# A minibinder at the tyrosine and proline edge of an S24 family peptidase

A tyrosine marks this site on an S24 family peptidase from Negativicutes. It sits on a strand, offering both its ring and its backbone to a partner, just beyond a loop with two consecutive prolines. All structures and effects on binding described here are computed estimates, and none was measured.

Target sequence: MKRMDELMGRQMKPEPKNGFAVPVLGRISADIPIDAIQEVEGWEELPKAMADKGEFFALKVKGDSMSPTIIDGSVVIVRKQNSVENKEIAVVQINSDEEATIKRIQKQEHGLTLIGDNALVYPPHYYSEEQVRSLPVRILGKVVEARKML

Starting binder: QIDFKSAEESFKVLLKLAREVGLDDEAAKAEKLYKSLSKEDRKLILSYMFGESAEKEKVAERIEENNDPFSELVELFKEILKALQEDFLKNQ

Modelled complex:
């Protein structure tokens, strides 16, 4: 029984004494609540003081669009929320794609701009209010920490 | 496939950000060069800036055809993006 679970790649949630374990997610869909996701790629620990400030999840970063601020292979800790302030880094879902993106947000009078800190890889992308509603463009959370894995 | 109107708005935002980091002359020149392009060349350069990688081969061929306004705008675009990246890093 235990070997069969290991072969199937099932992961167990750790039980830290002085903190909270948050799931590292492989894919995010706005149509599926985070607590309903069954396939977790790992777990990250948060100190209790951080965990008490909200609901969190983690993502493994793929690509260089936010380099060097957030490098490929990093794990980001994300506070679940629907908006961010100017120049904050958000997890964003565009057009209900299963893969979310991580970008810095610049609010505009009638829309928003997604900014990659590696502008040569990802130049600024503007979305009007109409596009935010119709695609949609959804902020799923604020990136509060990046953890570089060695 | 790129939405041309959305890509034009992204280009305008890029120029606004360029002005915010002190590249006012470069932004004005980029705007002038863009307006001098044919509709076909505008679509090509916007796809290069904000679209898929397949357009990069077409842009390389276009530059080799020695079409000065197009080539000049590609180089300004790279200069502006580099300056924006440097500004973002300085202000972290």

The helical binder had 92 residues, so any residue numbered above 100 belongs to the target. Helix 1 lay along that tyrosine, Tyr126, while helices 3 and 5 met the loop around Pro123. Each mutant was made from the best binder so far, called the parent, and compared with it.

## Helix 1 and the binder's periphery

Lys16Arg changed a helix 1 lysine that only grazed Gln108. The binder bearing it was predicted to perform like the parent. Arginine formed a hydrogen bond to Gln108, but such peripheral bonds may earn little when water can serve equally well. Lysine stayed.

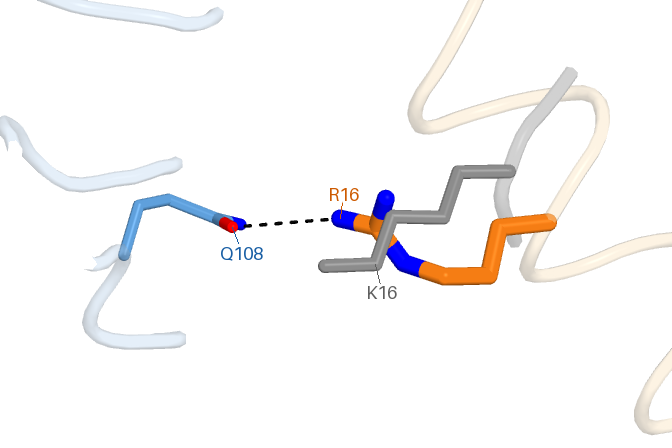
Lys16Arg beside Gln108, with the old side chain gray, the new one orange and target residues blue. Dashes in these pictures mark polar contacts in a single prediction; the description keeps to bonds found in a majority of the models.

Ser6Gln replaced a helix 1 serine that hydrogen-bonded to Gln131 and the Tyr126 backbone. This form was predicted to grip the target more tightly and became the parent. Glutamine kept the backbone bond and packed against Gln131, while the binder's Gln85 gained a bond to the Ala119 backbone. The longer side chain probably added contact surface while remaining polar.

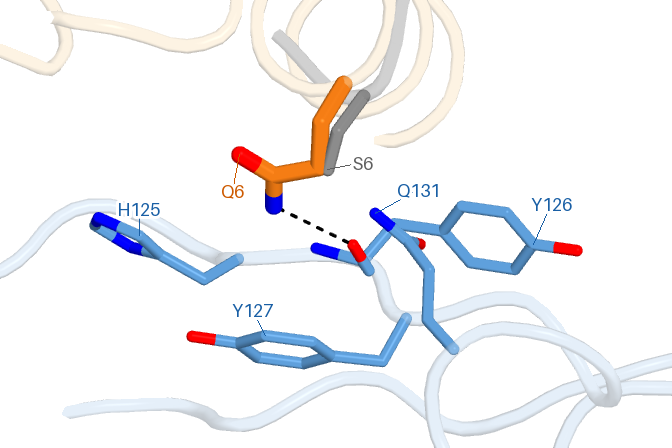
Ser6Gln with His125, Tyr126, Tyr127 and Gln131.

Glu55Gln removed a charge from helix 4, at a position without steady target contact. The modelled grip neither tightened nor loosened. Glutamine found no partner either, and the mutation was dropped.

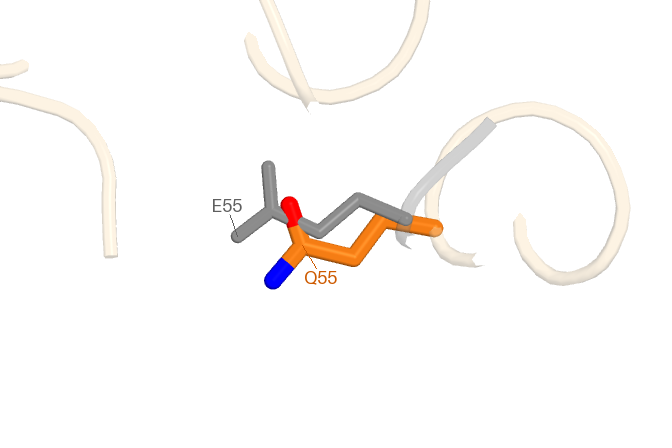
Glu55Gln, with no target residue near enough to draw.

Ser10Leu altered the other helix 1 residue bonded to the Tyr126 backbone. In the prediction, this variant engaged the target far less strongly and was rejected. Leucine packed on Pro124 and Tyr126 but could not supply the hydrogen bond. Its bulk seemingly shifted the binder: despite new contacts elsewhere along helix 1, Leu14 and Leu17 lost Pro124, and Leu81 lost Pro123.

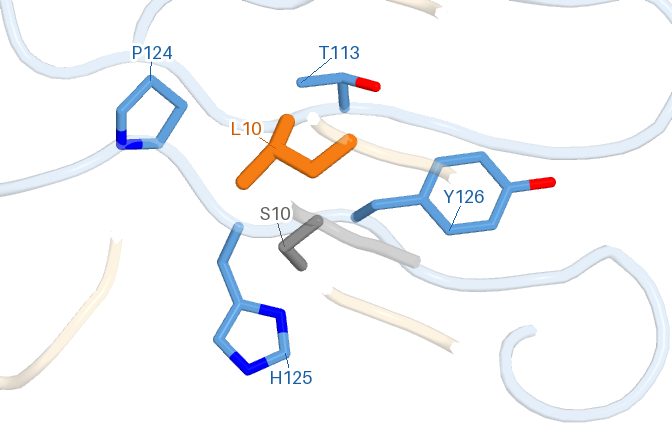
Ser10Leu with Thr113, Pro124, His125 and Tyr126.

Gln6His replaced the glutamine that bonded to the Tyr126 backbone and rested on Gln131. It was flagged as a possible affinity loss in the model, so glutamine stayed. Histidine preserved the bond but packed on Tyr127 instead, suggesting that the rigid ring could not follow glutamine toward Gln131.

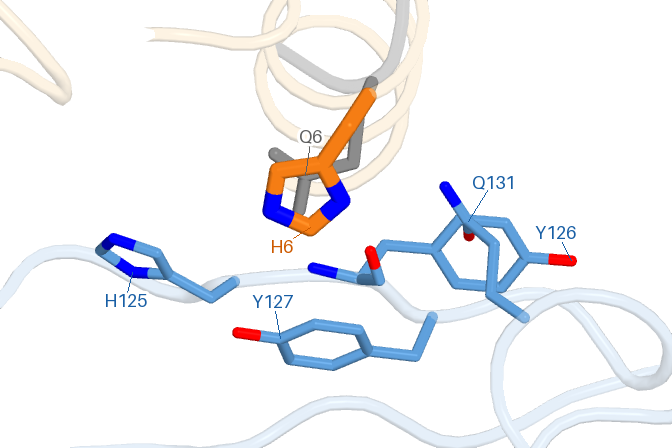
Gln6His with His125, Tyr126, Tyr127 and Gln131.

## The loop from Asp117 to Pro124

Leu81Ile changed a helix 5 leucine nestled against Ala119, Leu120 and Pro123. The binder bearing it was predicted to underperform the parent and was set aside. Isoleucine touched the same residues, but the binder's Gln85 moved its backbone bond from Ala119 to Asp117. Branching nearer the helix backbone may have disturbed the fit.

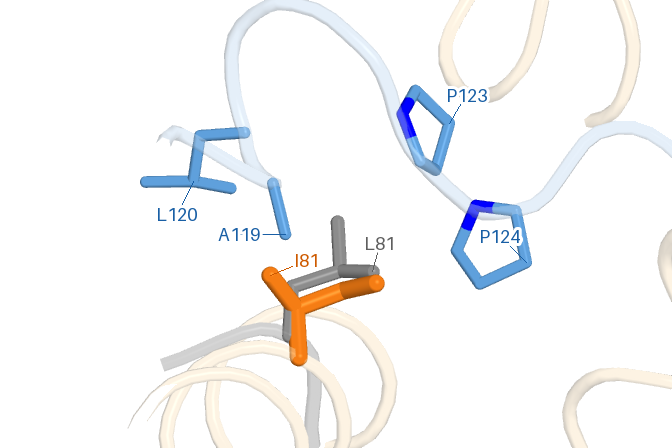
Leu81Ile with Ala119, Leu120, Pro123 and Pro124.

Gln85Glu put a charge on the helix 5 residue bonded to the Ala119 backbone. This form was expected to grip just as tightly as the parent. Glutamate packed on Asn118 and Ala119 and bonded to the backbones of Ala119 and Leu120. The cost of stripping water from a charge perhaps offset these gains, and glutamine remained.

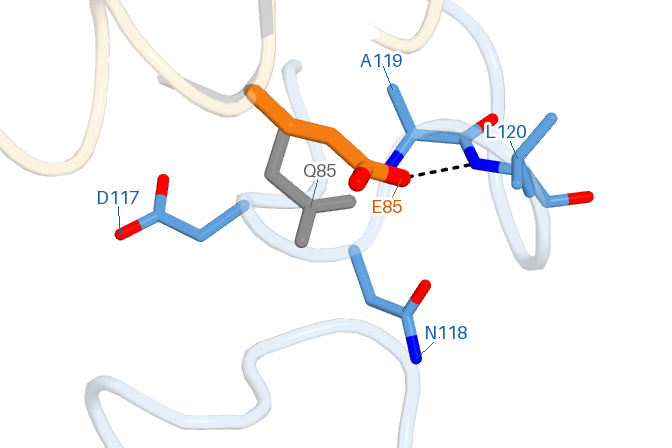
Gln85Glu with Asp117, Asn118, Ala119 and Leu120.

Met49His replaced a helix 3 methionine that brushed Pro123. The computed grip was about the same. Histidine was equally marginal, probably too far out for its polarity to matter, and was not kept.

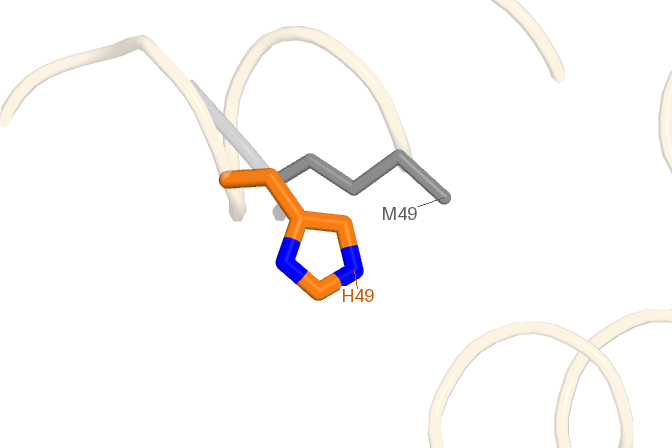
Met49His, with no target residue close enough to show.

## The strand surface beside Pro124

Leu17Phe enlarged a helix 1 residue that packed on Pro124. The variant was predicted to engage the target more strongly and became the parent. Phenylalanine retained Pro124 and also reached Gln106, Thr113 and Ile115. Its broad nonpolar ring likely covered strand surface that leucine had left open.

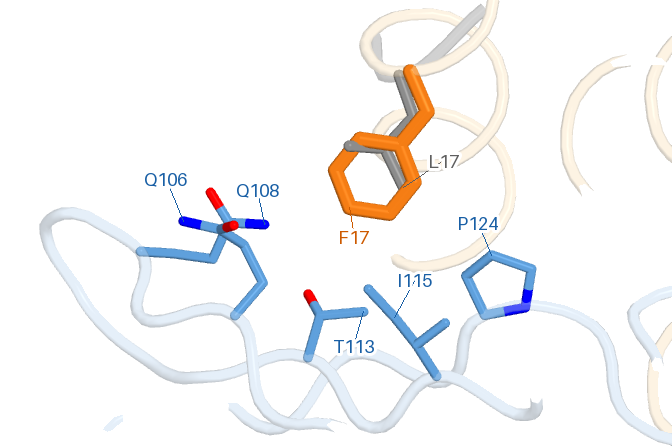
Leu17Phe with Gln106, Gln108, Thr113, Ile115 and Pro124.

Phe17His put a different ring against those same residues. The prediction flagged a possible large affinity loss, and phenylalanine stayed. Histidine held no steady target contact. Being smaller and polar, it presumably could not bury this patch as phenylalanine did, so aromaticity alone seemed insufficient.

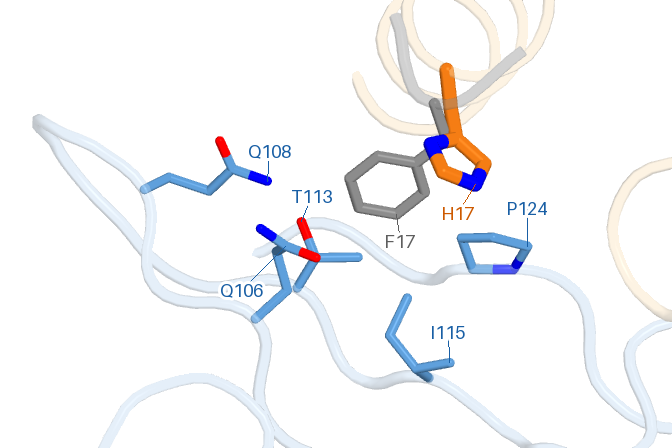
Phe17His with Gln106, Gln108, Thr113, Ile115 and Pro124.

## Around Pro123 and Ile115

Phe50Pro replaced a helix 3 ring that lay on Pro123 and His125. The binder bearing it was predicted to fall far short of the parent and was discarded. Proline merely skimmed Val121, Tyr122 and Pro123, although the binder's Met49 now packed on Pro123. Losing the ring probably uncovered the loop, and proline, lacking a backbone amide hydrogen, may also have distorted the helix.

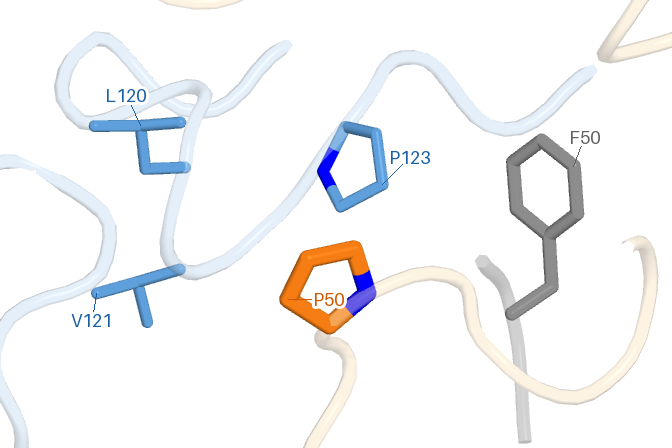
Phe50Pro with Leu120, Val121 and Pro123, the parent superimposed on the mutant's pose.

Leu81Phe returned to the leucine against Ala119, Leu120 and Pro123. This form was predicted to grip far less tightly, so leucine remained. The ring kept those partners, but the binder's Gln85 lost Asn118 and the Ala119 backbone, bonding instead to the backbone of the target's Ser67. As with isoleucine, a different shape apparently unsettled helix 5 on the loop.

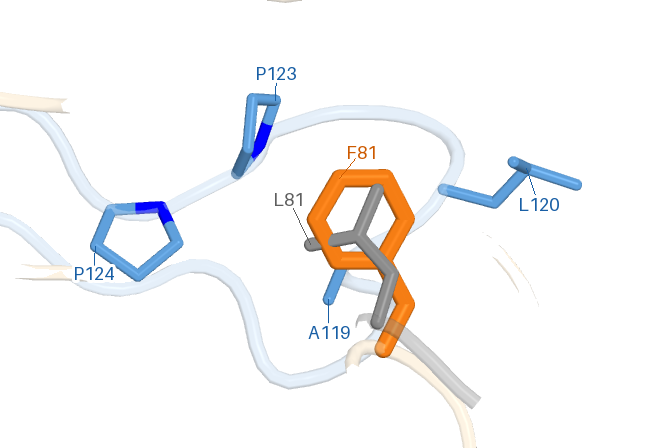
Leu81Phe with Ala119, Leu120, Pro123 and Pro124.

Phe88Ile shrank a helix 5 residue that packed on Ile115, Asp117 and Ala119. The modelled grip tightened, and this mutant became the parent. Isoleucine kept Ile115 and Asp117 and exchanged Ala119 for Arg104. The binder's Leu84 also reached Pro124, and its Gln92 bonded to Asp117, suggesting that the smaller side chain let the helix settle closer.

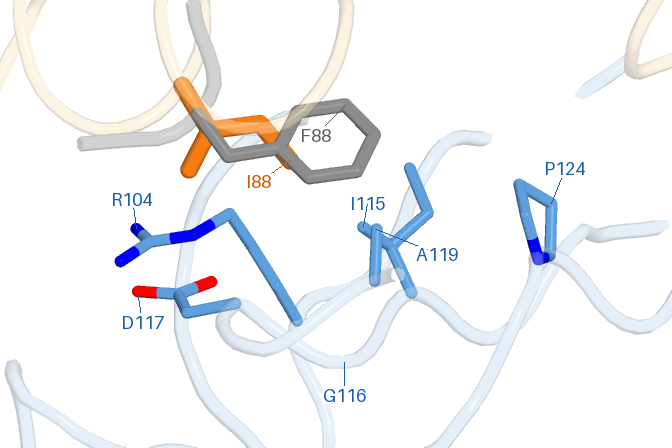
Phe88Ile with Arg104, Ile115, Gly116, Asp117, Ala119 and Pro124.

## Helix 2 and the margins of the proline pair

Glu31Asp shortened an acidic helix 2 residue with no lasting target contact. The variant was predicted to engage the target as strongly as the parent. Aspartate kept the charge and likewise made no steady contact, so glutamate stayed.

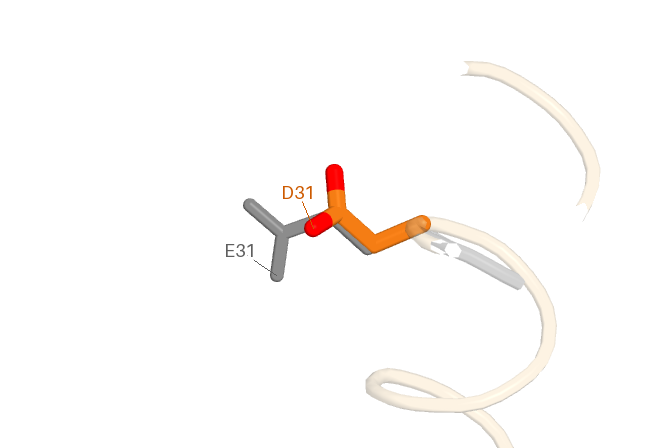
Glu31Asp, with no target residue within drawing range.

Leu84Ile reshaped the helix 5 leucine resting on Pro124. The model flagged it as possibly neutral for affinity, and it was not adopted. Isoleucine lost steady contact, while the binder's Lys16 gained a bond to Gln108. Either the leucine contact was minor or the changes offset each other.

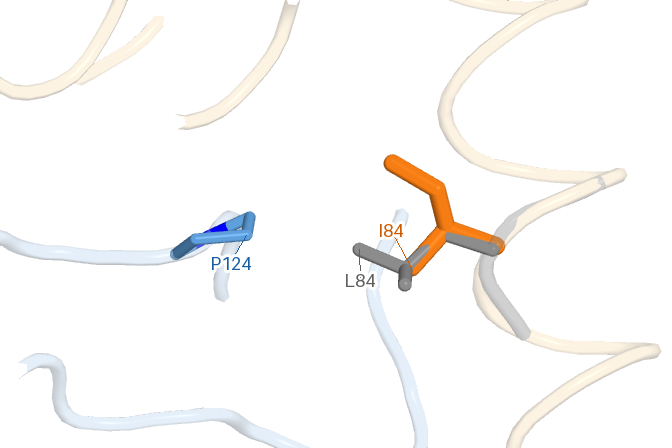
Leu84Ile beside Pro124.

Met49Phe placed a ring where methionine grazed Pro123. The binder bearing it was predicted to match the parent, and methionine remained. Phenylalanine, like histidine, scarcely reached Pro123, again suggesting a marginal position. The binder's Phe77 lost its Pro123 contact without evident cost.

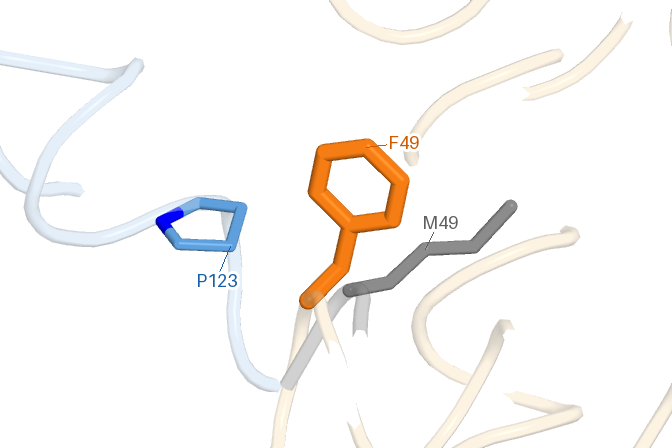
Met49Phe beside Pro123.

## The whole interface

The best design carried Ser6Gln, Leu17Phe and Phe88Ile. It was predicted to bind far better than the starting binder, with a confidently modelled interface.

Final binder: QIDFKQAEESFKVLLKFAREVGLDDEAAKAEKLYKSLSKEDRKLILSYMFGESAEKEKVAERIEENNDPFSELVELFKEILKALQEDILKNQ

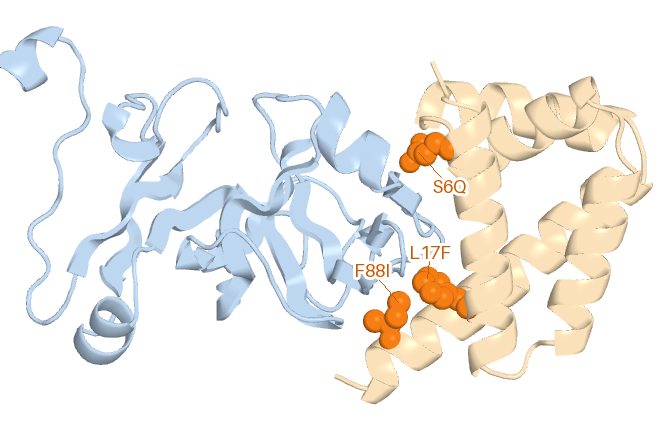
The final complex, with the target pale blue, the binder pale orange and side chains that differ from the start as orange spheres.

The predictions favored a binder that hydrogen-bonds to the Tyr126 backbone and covers the neighboring loop and strands with well-fitted nonpolar side chains. For the hydrogen bonds, they preferred glutamine at binder position 6 and a small serine at 10. For the packing, they favored phenylalanine at 17 between Pro124 and Ile115, phenylalanine at 50 and leucine at 81 on Pro123, and a compact isoleucine at 88 against Ile115. Position 85 accepted glutamine or glutamate beside the Ala119 backbone.

They argued against leucine at 10, histidine at 6 or 17, proline at 50, and either earlier branching or added bulk at 81. The mutations tried at 16, 31, 49, 55 and 84 made little predicted difference. Extra bulk was favored at 17 and disfavored at 81 and 88, so this target appears to want each side chain sized to its own patch.